# Side-chain swaps in a minibinder against a Mammaliicoccus Nudix protein

The target was a Nudix hydrolase domain-containing protein from Mammaliicoccus.

Target sequence: MDLSIKSGEGMLNIRVGAIIKDKYGYCFHYDKKRDYYALIGGRVKYYESSDSAIKREIKEELGIQCDDIHFLSTIQNFFEYESTSYHEILFIYDVTIEESLNDLNSPHNQKIDYVSVKLSDIPEINLLPEKAKEIILKKIDVQPLFINRGKSK

Starting binder: SREQEVFRTVERELLKNGAQWMARHGIQSPEVERRLAELQAKADSGESAESIPSFRKFLKAVRELFEEIARQ

Here is the predicted structure of the unmutated complex.
């Protein structure tokens, strides 16, 4: 059960995401229709810890059991959409896998929605959330928390 | 209630992640550790998860602590 909770006149969303490194590069979901890359992850379930959630999402999406995960940061995202206020809590994990995602996409088992992108190619892709791109490219120092507000002050 | 259990889960995850971040980055500040322990005690008591206002107050205190951790 995905967690979206009314909190006064707004919504509270709880999500996880992973910056996954394999031997080739960084692993993402690729949305072919909208031509963007996204962190692998999803919503935290009822009674689920964030580290369990990210392990489950990686297993569900990549078929990989991973135990080498580390909390990296939290983004608390505040925005308004269709007259509803949202508070999103996103737990971001740093993950290294021994498998090569591109090898898993063999001709016999094509998971074309998931790709590993070389570090040198990351500046050229539309990666969301943008903060993840900045972290991977080392353009910002990682902090335990980032606050994002959908409207400027 | 279900809402309270969600709040408790978020509280525990935030505090766990803060402690893990401090350990990973070698931060050893007695003041930060004491404040983290105080927030942990509040979370363990369940009082911060009893209502939306108390939960929001807890989130604010966690943000302030994480900002202090980042200054270390």
């Amino acid at each position: 059960m995905d967690l979206s909770i009314k909190s006064g006149e707004g919504m509270l969303n709880i999500r996880v995401g992973a910056i996954i490194k394999d031997k080739y590069g960084y692993c993402f979901h690729y949305d072919k229709k909208r031509d963007y890359y996204a962190l692998i992850g999803g919503r935290v379930k009822y009674y689920e810890s964030s580290d369990s959630a990210i392990k489950r999402e990686i297993k569900e999406e990549l078929g990989i059991q991973c135990d080498d995960i580390h909390f990296l940061s939290t983004i608390q995202n505040f925005f308004e959409y269709e007259s509803t206020s949202y508070h999103e809590i996103l737990f971001i994990y740093d993950v290294t896998i021994e498998e090569s995602l591109n090898d898993l996409n063999s001709p016999h088992n094509q998971k074309i929605d998931y790709v590993s992108v070389k570090l040198s190619d990351i500046p050229e892709i539309n990666l969301l959330p943008e903060k993840a791109k900045e972290i991977i490219l080392k353009k910002i120092d990682v902090q335990p928390l980032f606050i994002n507000r959908g409207k400027s002050k | 209630s279900r809402e309270q259990e969600v709040f408790r889960t978020v509280e525990r995850e935030l505090l766990k992640n803060g402690a893990q971040w401090m350990a990973r980055h070698g931060i050893q500040s007695p003041e930060v550790e004491r404040r983290l322990a105080e927030l942990q005690a509040k979370a363990d008591s369940g009082e911060s998860a009893e209502s939306i206002p108390s939960f929001r107050k807890f989130l604010k205190a966690v943000r302030e602590l994480f900002e202090e951790i980042a200054r270390q």

Every structure and binding outcome here was computed rather than measured.

## The ends of the binder's first and third helices

The first mutant was R2K/V6I/N17Q/I69E. Binder Arg2 had touched target Met1 and Tyr46, Val6 lay against target Leu3, Ile5 and Tyr46, Asn17 met target Phe71, and Ile69 met target Pro144. The result was predicted to be a much worse binder, with no reliable docking position. Putting a charge against Pro144 may have hurt, but the swaps could not be separated.

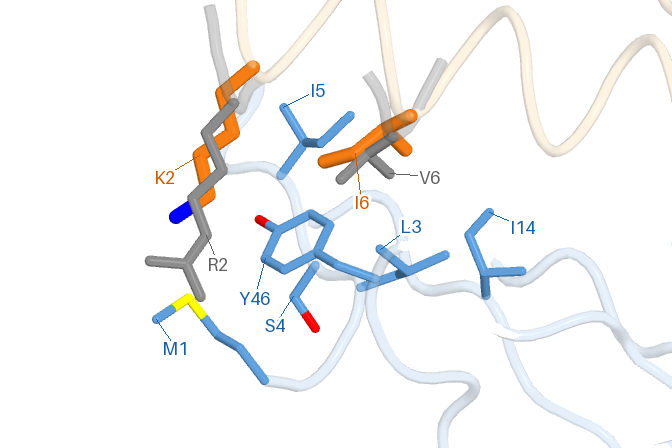
V6I and R2K near target Met1, Leu3, Ile5 and Tyr46, with old side chains gray, new ones orange and target residues blue. These views use one predicted model apiece and draw its polar contacts as dashes; a bond that most other predictions lack is treated as absent in the text.

K16R/F66Y changed the binder's salt bridge to target Asp51 and its ring against target Pro144 and Leu145. The predicted binding verdict: improved. Arg16 kept the bridge and added a hydrogen bond to target Ser50, as did binder Asn17, while Tyr66 preserved the ring contacts. Arginine's broader hydrogen-bonding head plausibly helped, though neither swap was tested alone. This became the running best.

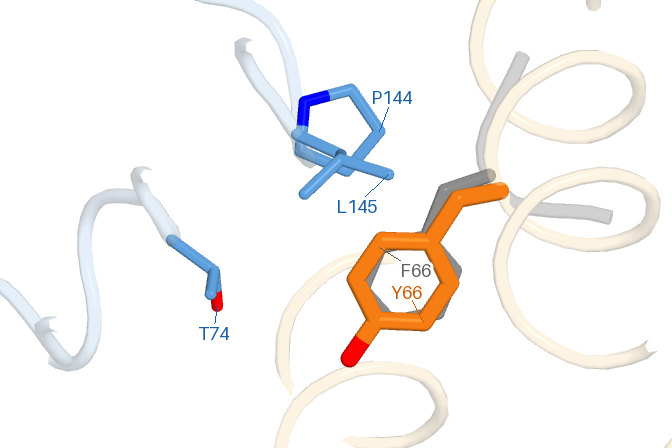
F66Y beside target Thr74, Pro144 and Leu145.

F55E/Y66S replaced the binder rings resting on target Leu12 and on target Pro144 and Leu145. The short version: much worse predicted binding. No dependable complex emerged, presumably because a carboxylate and a small hydroxyl made poor covers for nonpolar surface.

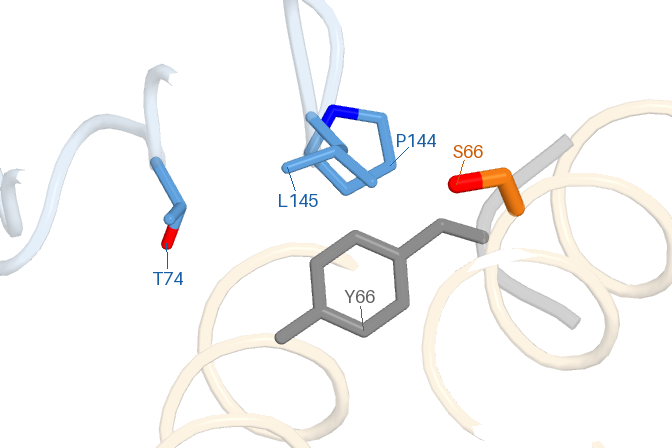
Y66S beside target Thr74, Pro144 and Leu145.

## Around target Ser50 and Tyr46

In E13R/L14R, both original binder residues had touched target Phe91, and Glu13 also met target Ser49 and hydrogen-bonded to the side chain and backbone of Ser50. The pair was a major setback for predicted binding, and the binder's placement was uncertain. Arginine cannot accept a backbone hydrogen bond as glutamate can, and charge beside Phe91 may have added to the cost.

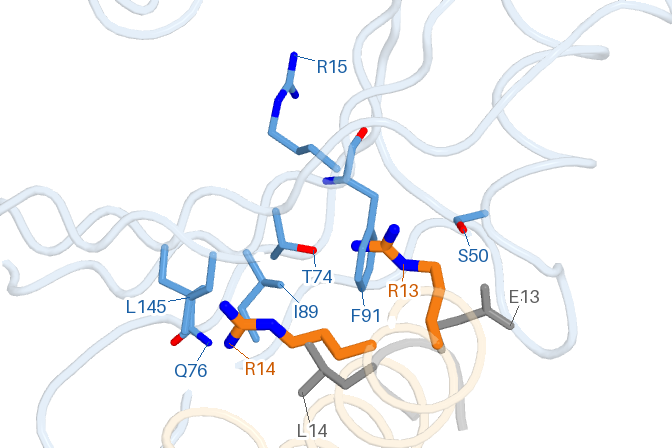
E13R and L14R overlaid on the earlier design's pose, near target Ser50, Ile89 and Phe91.

V6I/R16K/I52L/Y66W altered the binder's contacts with target Ile5 and Tyr46 (Val6), Ser50 and Asp51 (Arg16), Ser7 (Ile52), and Pro144 and Leu145 (Tyr66). For the modelled complex, this was a strongly affinity-reducing change. Ile6 gained target Leu3 and Leu52 kept Ser7, but Lys16 only grazed Asp51 and Trp66 lost Leu145. Those losses may have outweighed the gains.

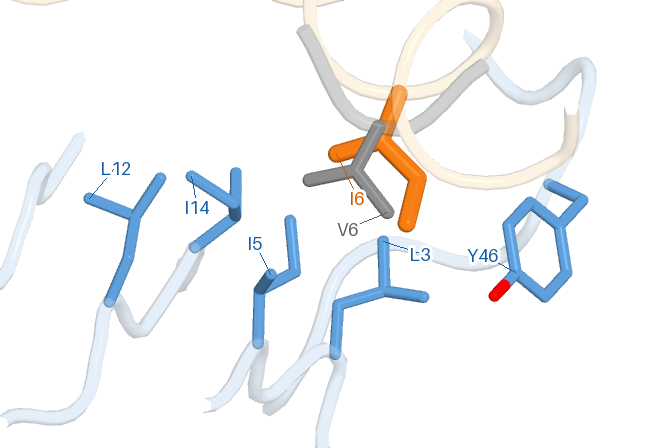
V6I among target Leu3, Ile5 and Tyr46.

E5R/R16F replaced binder Glu5, hydrogen-bonded to target Tyr47, and Arg16, the partner of target Ser50 and Asp51. This was expected to be a far weaker binder. Arg5 bonded to target Tyr46 instead, Phe16 found no lasting partner, and binder Asn17 lost its bond to Ser50. Dismantling that polar cluster seemed the likeliest cause.

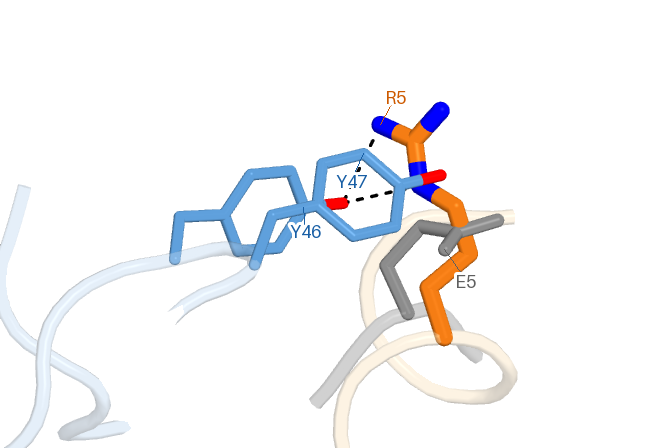
E5R beside target Tyr46 and Tyr47.

R2V/E13F/W21F/R63T came next. Binder Arg2 had met target Met1, Ile5 and Tyr46, and Glu13 bonded to target Ser50. Trp21 lay against target Phe71, Gln143 and Pro144 and bonded to the Leu72 backbone, while Arg63 covered target Leu145 and Ile147. The computed verdict on binding: sharply worsened. Val2 kept only Tyr46, Phe21 traded Phe71 and Leu72 for Val142, and Thr63 lost Ile147 while bonding to target Gln76. Phe13 reached target Val44 but made no hydrogen bonds, suggesting that extra nonpolar contact could not make up for the combined losses.

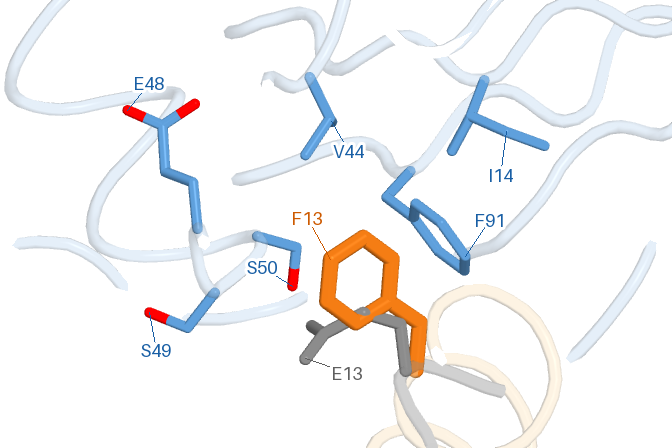
E13F near target Val44, Ser49, Ser50 and Phe91.

## The target's strands and neighboring loops

In V6I/N17L/R24Y/R56Y, binder Val6 had touched target Ile5 and Tyr46, and Asn17 lay against target Phe71 while bonding to Ser50 and Tyr93. Arg24 bonded to the Phe71 backbone and paired with target Asp94, and Arg56 had no consistent partner. In short, binding was predicted to be better.

Ile6 added target Leu3, Leu17 spanned target Phe71 and Phe91, and Tyr24 rested against target His70. Tyr56 lay against target His87 and hydrogen-bonded to it and to Ser7. Leucine between aromatic rings and a newly engaged position 56 plausibly repaid the lost polar bonds. V6I had also appeared in two losing mutants, so it guaranteed nothing. All four swaps entered the running best.

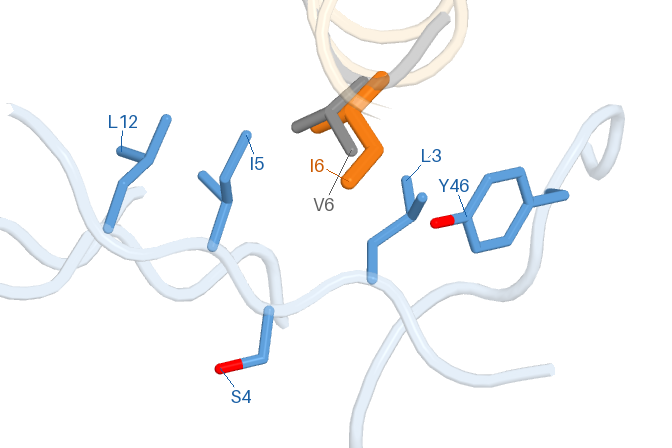
V6I near target Leu3, Ile5, Leu12 and Tyr46.

I6F/E13R changed binder Ile6, nestled among target Leu3, Ile5 and Tyr46, and Glu13, bonded to the backbone of target Ser50. It was a large step backward for computed binding, with no trustworthy arrangement of the chains. Losing the acceptor at 13 was again a suspect, although phenylalanine might also have crowded its site.

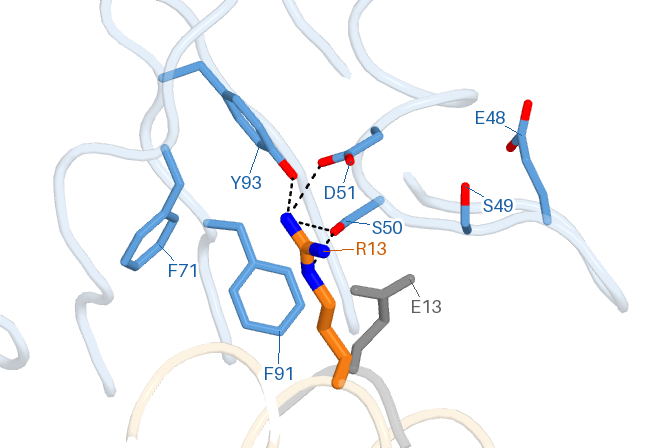
E13R near target Ser49, Ser50, Asp51 and Phe91.

F55L/Y56V removed neighboring binder rings, Phe55 on target Leu12 and Tyr56 bonded to target Ser7 and His87. In the complex, the variant was expected to reduce affinity greatly. Leu55 only brushed Leu12, and Val56 held no regular contact. Both replacements were hydrophobic, so the trouble was probably their shorter reach and the missing hydroxyl.

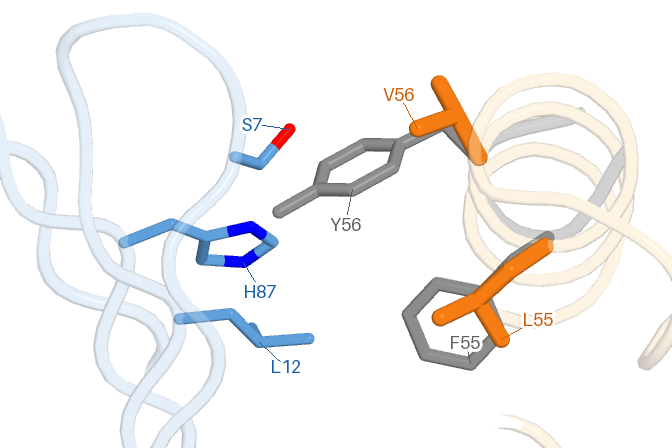
Y56V and F55L facing target Ser7, Leu12 and His87.

W21Y/I52H exchanged binder Trp21, which touched target Phe71, Gln143 and Pro144 and bonded to the Leu72 backbone, and Ile52, which touched target Ser7. The predicted outcome was a better binder. Tyr21 kept the packing without the backbone bond, and His52 reached target Gly8 as well as Ser7, while binder Tyr56 lost its Ser7 bond. Histidine may have suited that small, polar patch, but the contacts did not clearly explain the gain. Both swaps were carried into the running best.

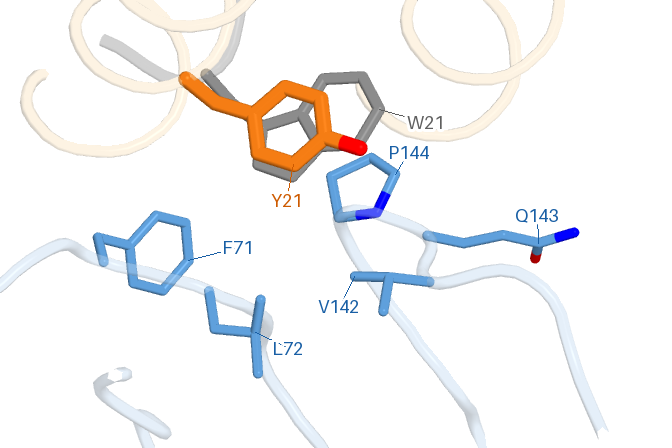
W21Y beside target Phe71, Leu72, Gln143 and Pro144.

## Around target Ile5, Leu12 and Tyr46

I6R/F7L/Y24S/F55Y involved binder Ile6 on target Ile5 and Tyr46, Phe7 and Phe55 on target Leu12, and Tyr24 on target His70. The modelled binding verdict: greatly worsened. Arg6 and Tyr55 maintained their contacts, but Leu7 scarcely reached Ile5 or Leu12, and Ser24 let go of His70. Binder Tyr21, Tyr56 and Ile69 also lost interactions, so shrinking the rings may have loosened the wider interface.

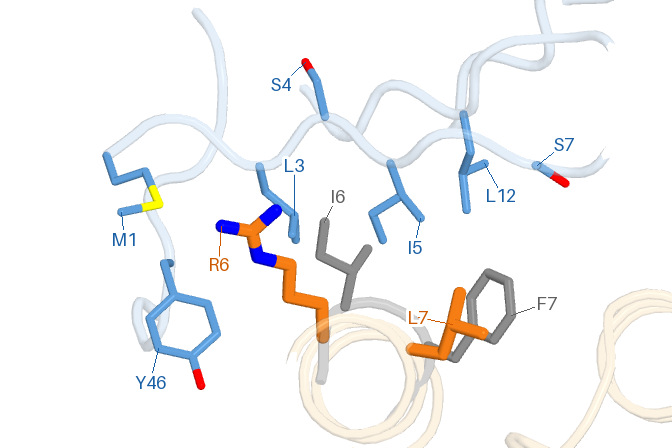
I6R and F7L near target Leu3, Ile5, Leu12 and Tyr46.

E5R/F55H replaced binder Glu5, by then only skimming target Tyr46 and Tyr47, and Phe55, still against target Leu12. The upshot was that binding was predicted to be weaker. Arg5 settled against Tyr46, but His55 had no stable contact. A smaller, more polar ring seemed a poor match for leucine, although E5R, present in an earlier loser too, could have contributed.

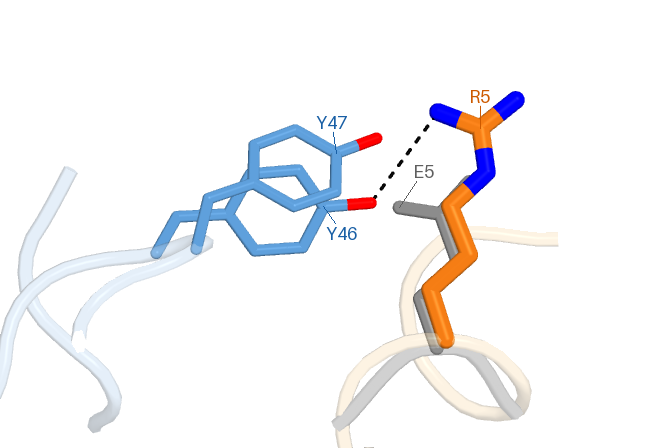
E5R next to target Tyr46 and Tyr47.

## From target Phe91 to Pro144

L17Q/Y66W changed binder Leu17, against target Phe71 and Phe91, and Tyr66, against target Pro144 and Leu145. It was predicted to be a severe setback for binding, and no convincing complex was found. Glutamine put a polar amide by aromatic rings, and tryptophan had earlier missed Leu145, so either could have mattered.

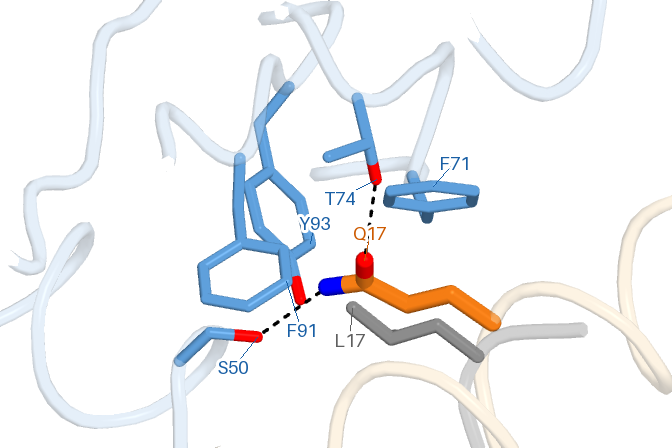
L17Q near target Ser50, Phe71, Phe91 and Tyr93.

E13R/L59F paired a swap of binder Glu13, bonded to target Ser50 but close to the like-charged Asp51, with one of Leu59, in faint contact with target His87. The variant was computed to be heavily affinity-reducing, and its docking was unresolved. Arginine might have looked attractive near Asp51, but the Ser50 bonds apparently mattered more. The effect of Phe59 remained unknown.

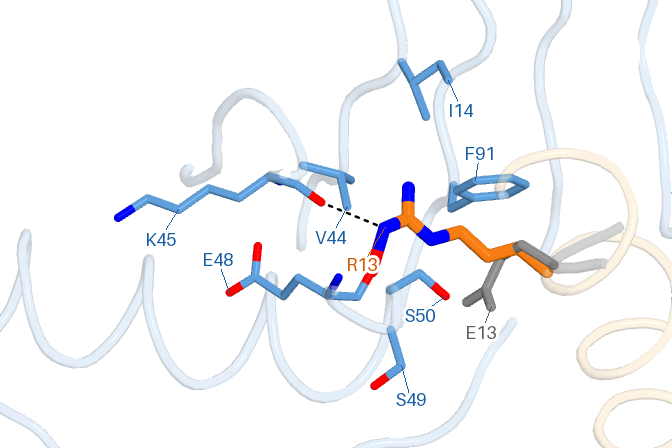
E13R near target Val44, Ser49, Ser50 and Phe91.

I6V/Y21H trimmed binder Ile6, on target Ile5 and Tyr46, and Tyr21, on target Phe71, Gln143 and Pro144. This was expected to make a worse binder. Val6 kept the same partners, whereas His21 retained only Pro144 and binder Ile69 slipped off that proline. The smaller ring at 21 was the more plausible cause.

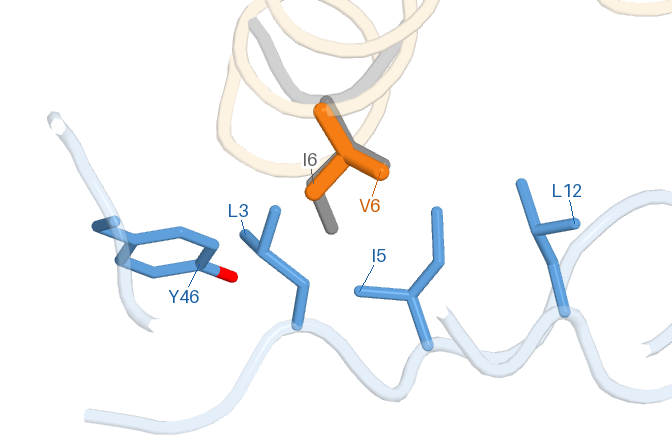
I6V among target Leu3, Ile5, Leu12 and Tyr46.

F7S/T9A/Y66M/I69W altered binder Phe7 on target Leu12, Thr9 just brushing target Leu3, Tyr66 on target Pro144 and Leu145, and Ile69 on Pro144. The predicted verdict for binding: much worsened. The binder could not be placed with confidence, perhaps because it lost aromatic cover at both ends of the interface.

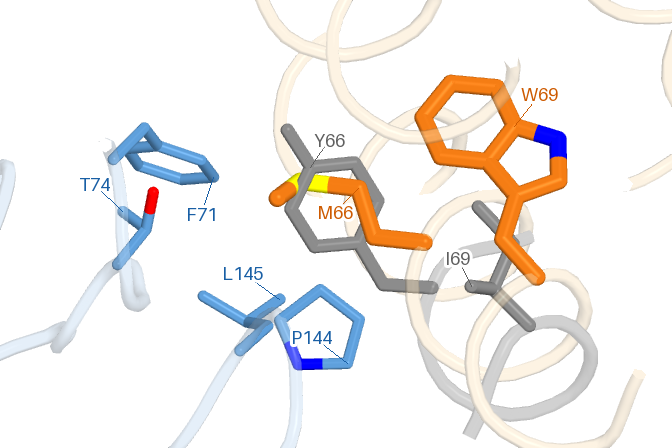
Y66M and I69W near target Phe71, Pro144 and Leu145.

E13R/F55K/Y56F/Y66V changed the binder residues that hydrogen-bonded to target Ser50 (Glu13) and His87 (Tyr56), and those covering target Leu12 (Phe55) and Pro144 and Leu145 (Tyr66). Put briefly, far poorer binding was expected. No credible docking appeared, as in every mutant containing E13R. With hydrogen-bonding groups and rings removed together, no single swap could be blamed.

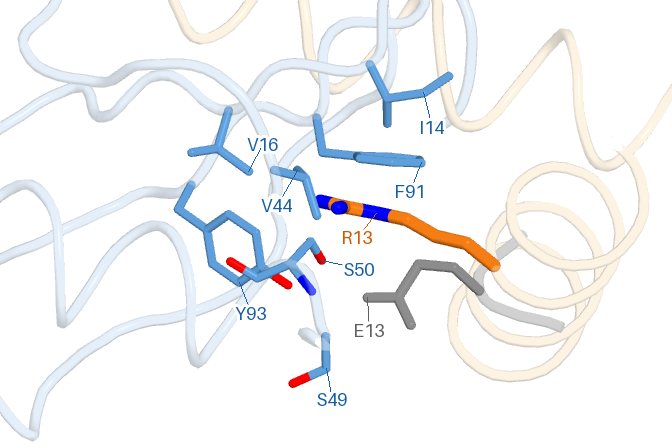
E13R overlaid on the earlier design's pose, near target Val44, Ser49, Ser50 and Phe91.

## The whole interface

The best design overall carried V6I/K16R/N17L/W21Y/R24Y/I52H/R56Y/F66Y. It had a confidently modelled interface and was predicted to bind far better than the start.

Final binder: SREQEIFRTVERELLRLGAQYMAYHGIQSPEVERRLAELQAKADSGESAESHPSFYKFLKAVRELYEEIARQ

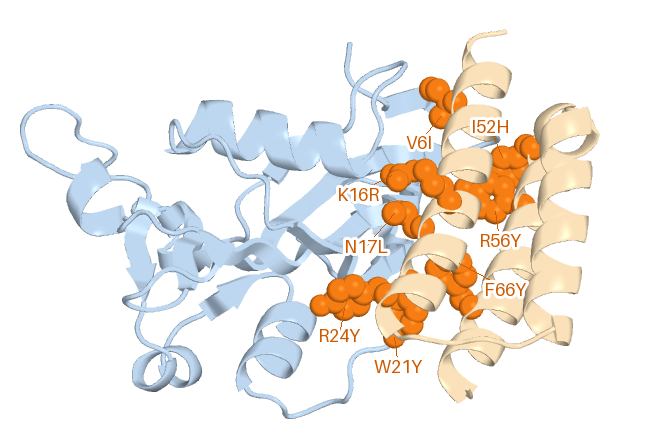
The final complex, with the target pale blue, the binder pale orange and side chains that differ from the start as orange spheres.

Since swaps always came in groups, the preferences at single positions were inferences. The predictions favored a broad nonpolar face with a polar anchor: binder Glu13 hydrogen-bonding to target Ser50, and Arg16 pairing with target Asp51.

Along the binder's first helix, they favored a branched aliphatic residue at 6 for target Ile5 and Tyr46, phenylalanine at 7 for Leu12, and leucines at 14 and 17 for the Phe91 and Phe71 patch. Tyrosines at 21 and 24 suited target Phe71, Gln143 and Pro144, and His70, respectively.

Along the third helix, they favored histidine at 52 by target Ser7 and Gly8, phenylalanine at 55 on Leu12, and tyrosine at 56 for His87. Binder Arg63, Tyr66, Ile69 and Ala70 together covered target Pro144, Leu145 and Ile147.

The predictions argued against arginine at binder position 13, dropping the salt bridge at 16, and placing charges against target Leu12, Phe91 or Pro144. They also disfavored shrinking the rings at 7, 55, 56 and 66, or enlarging 66 to tryptophan.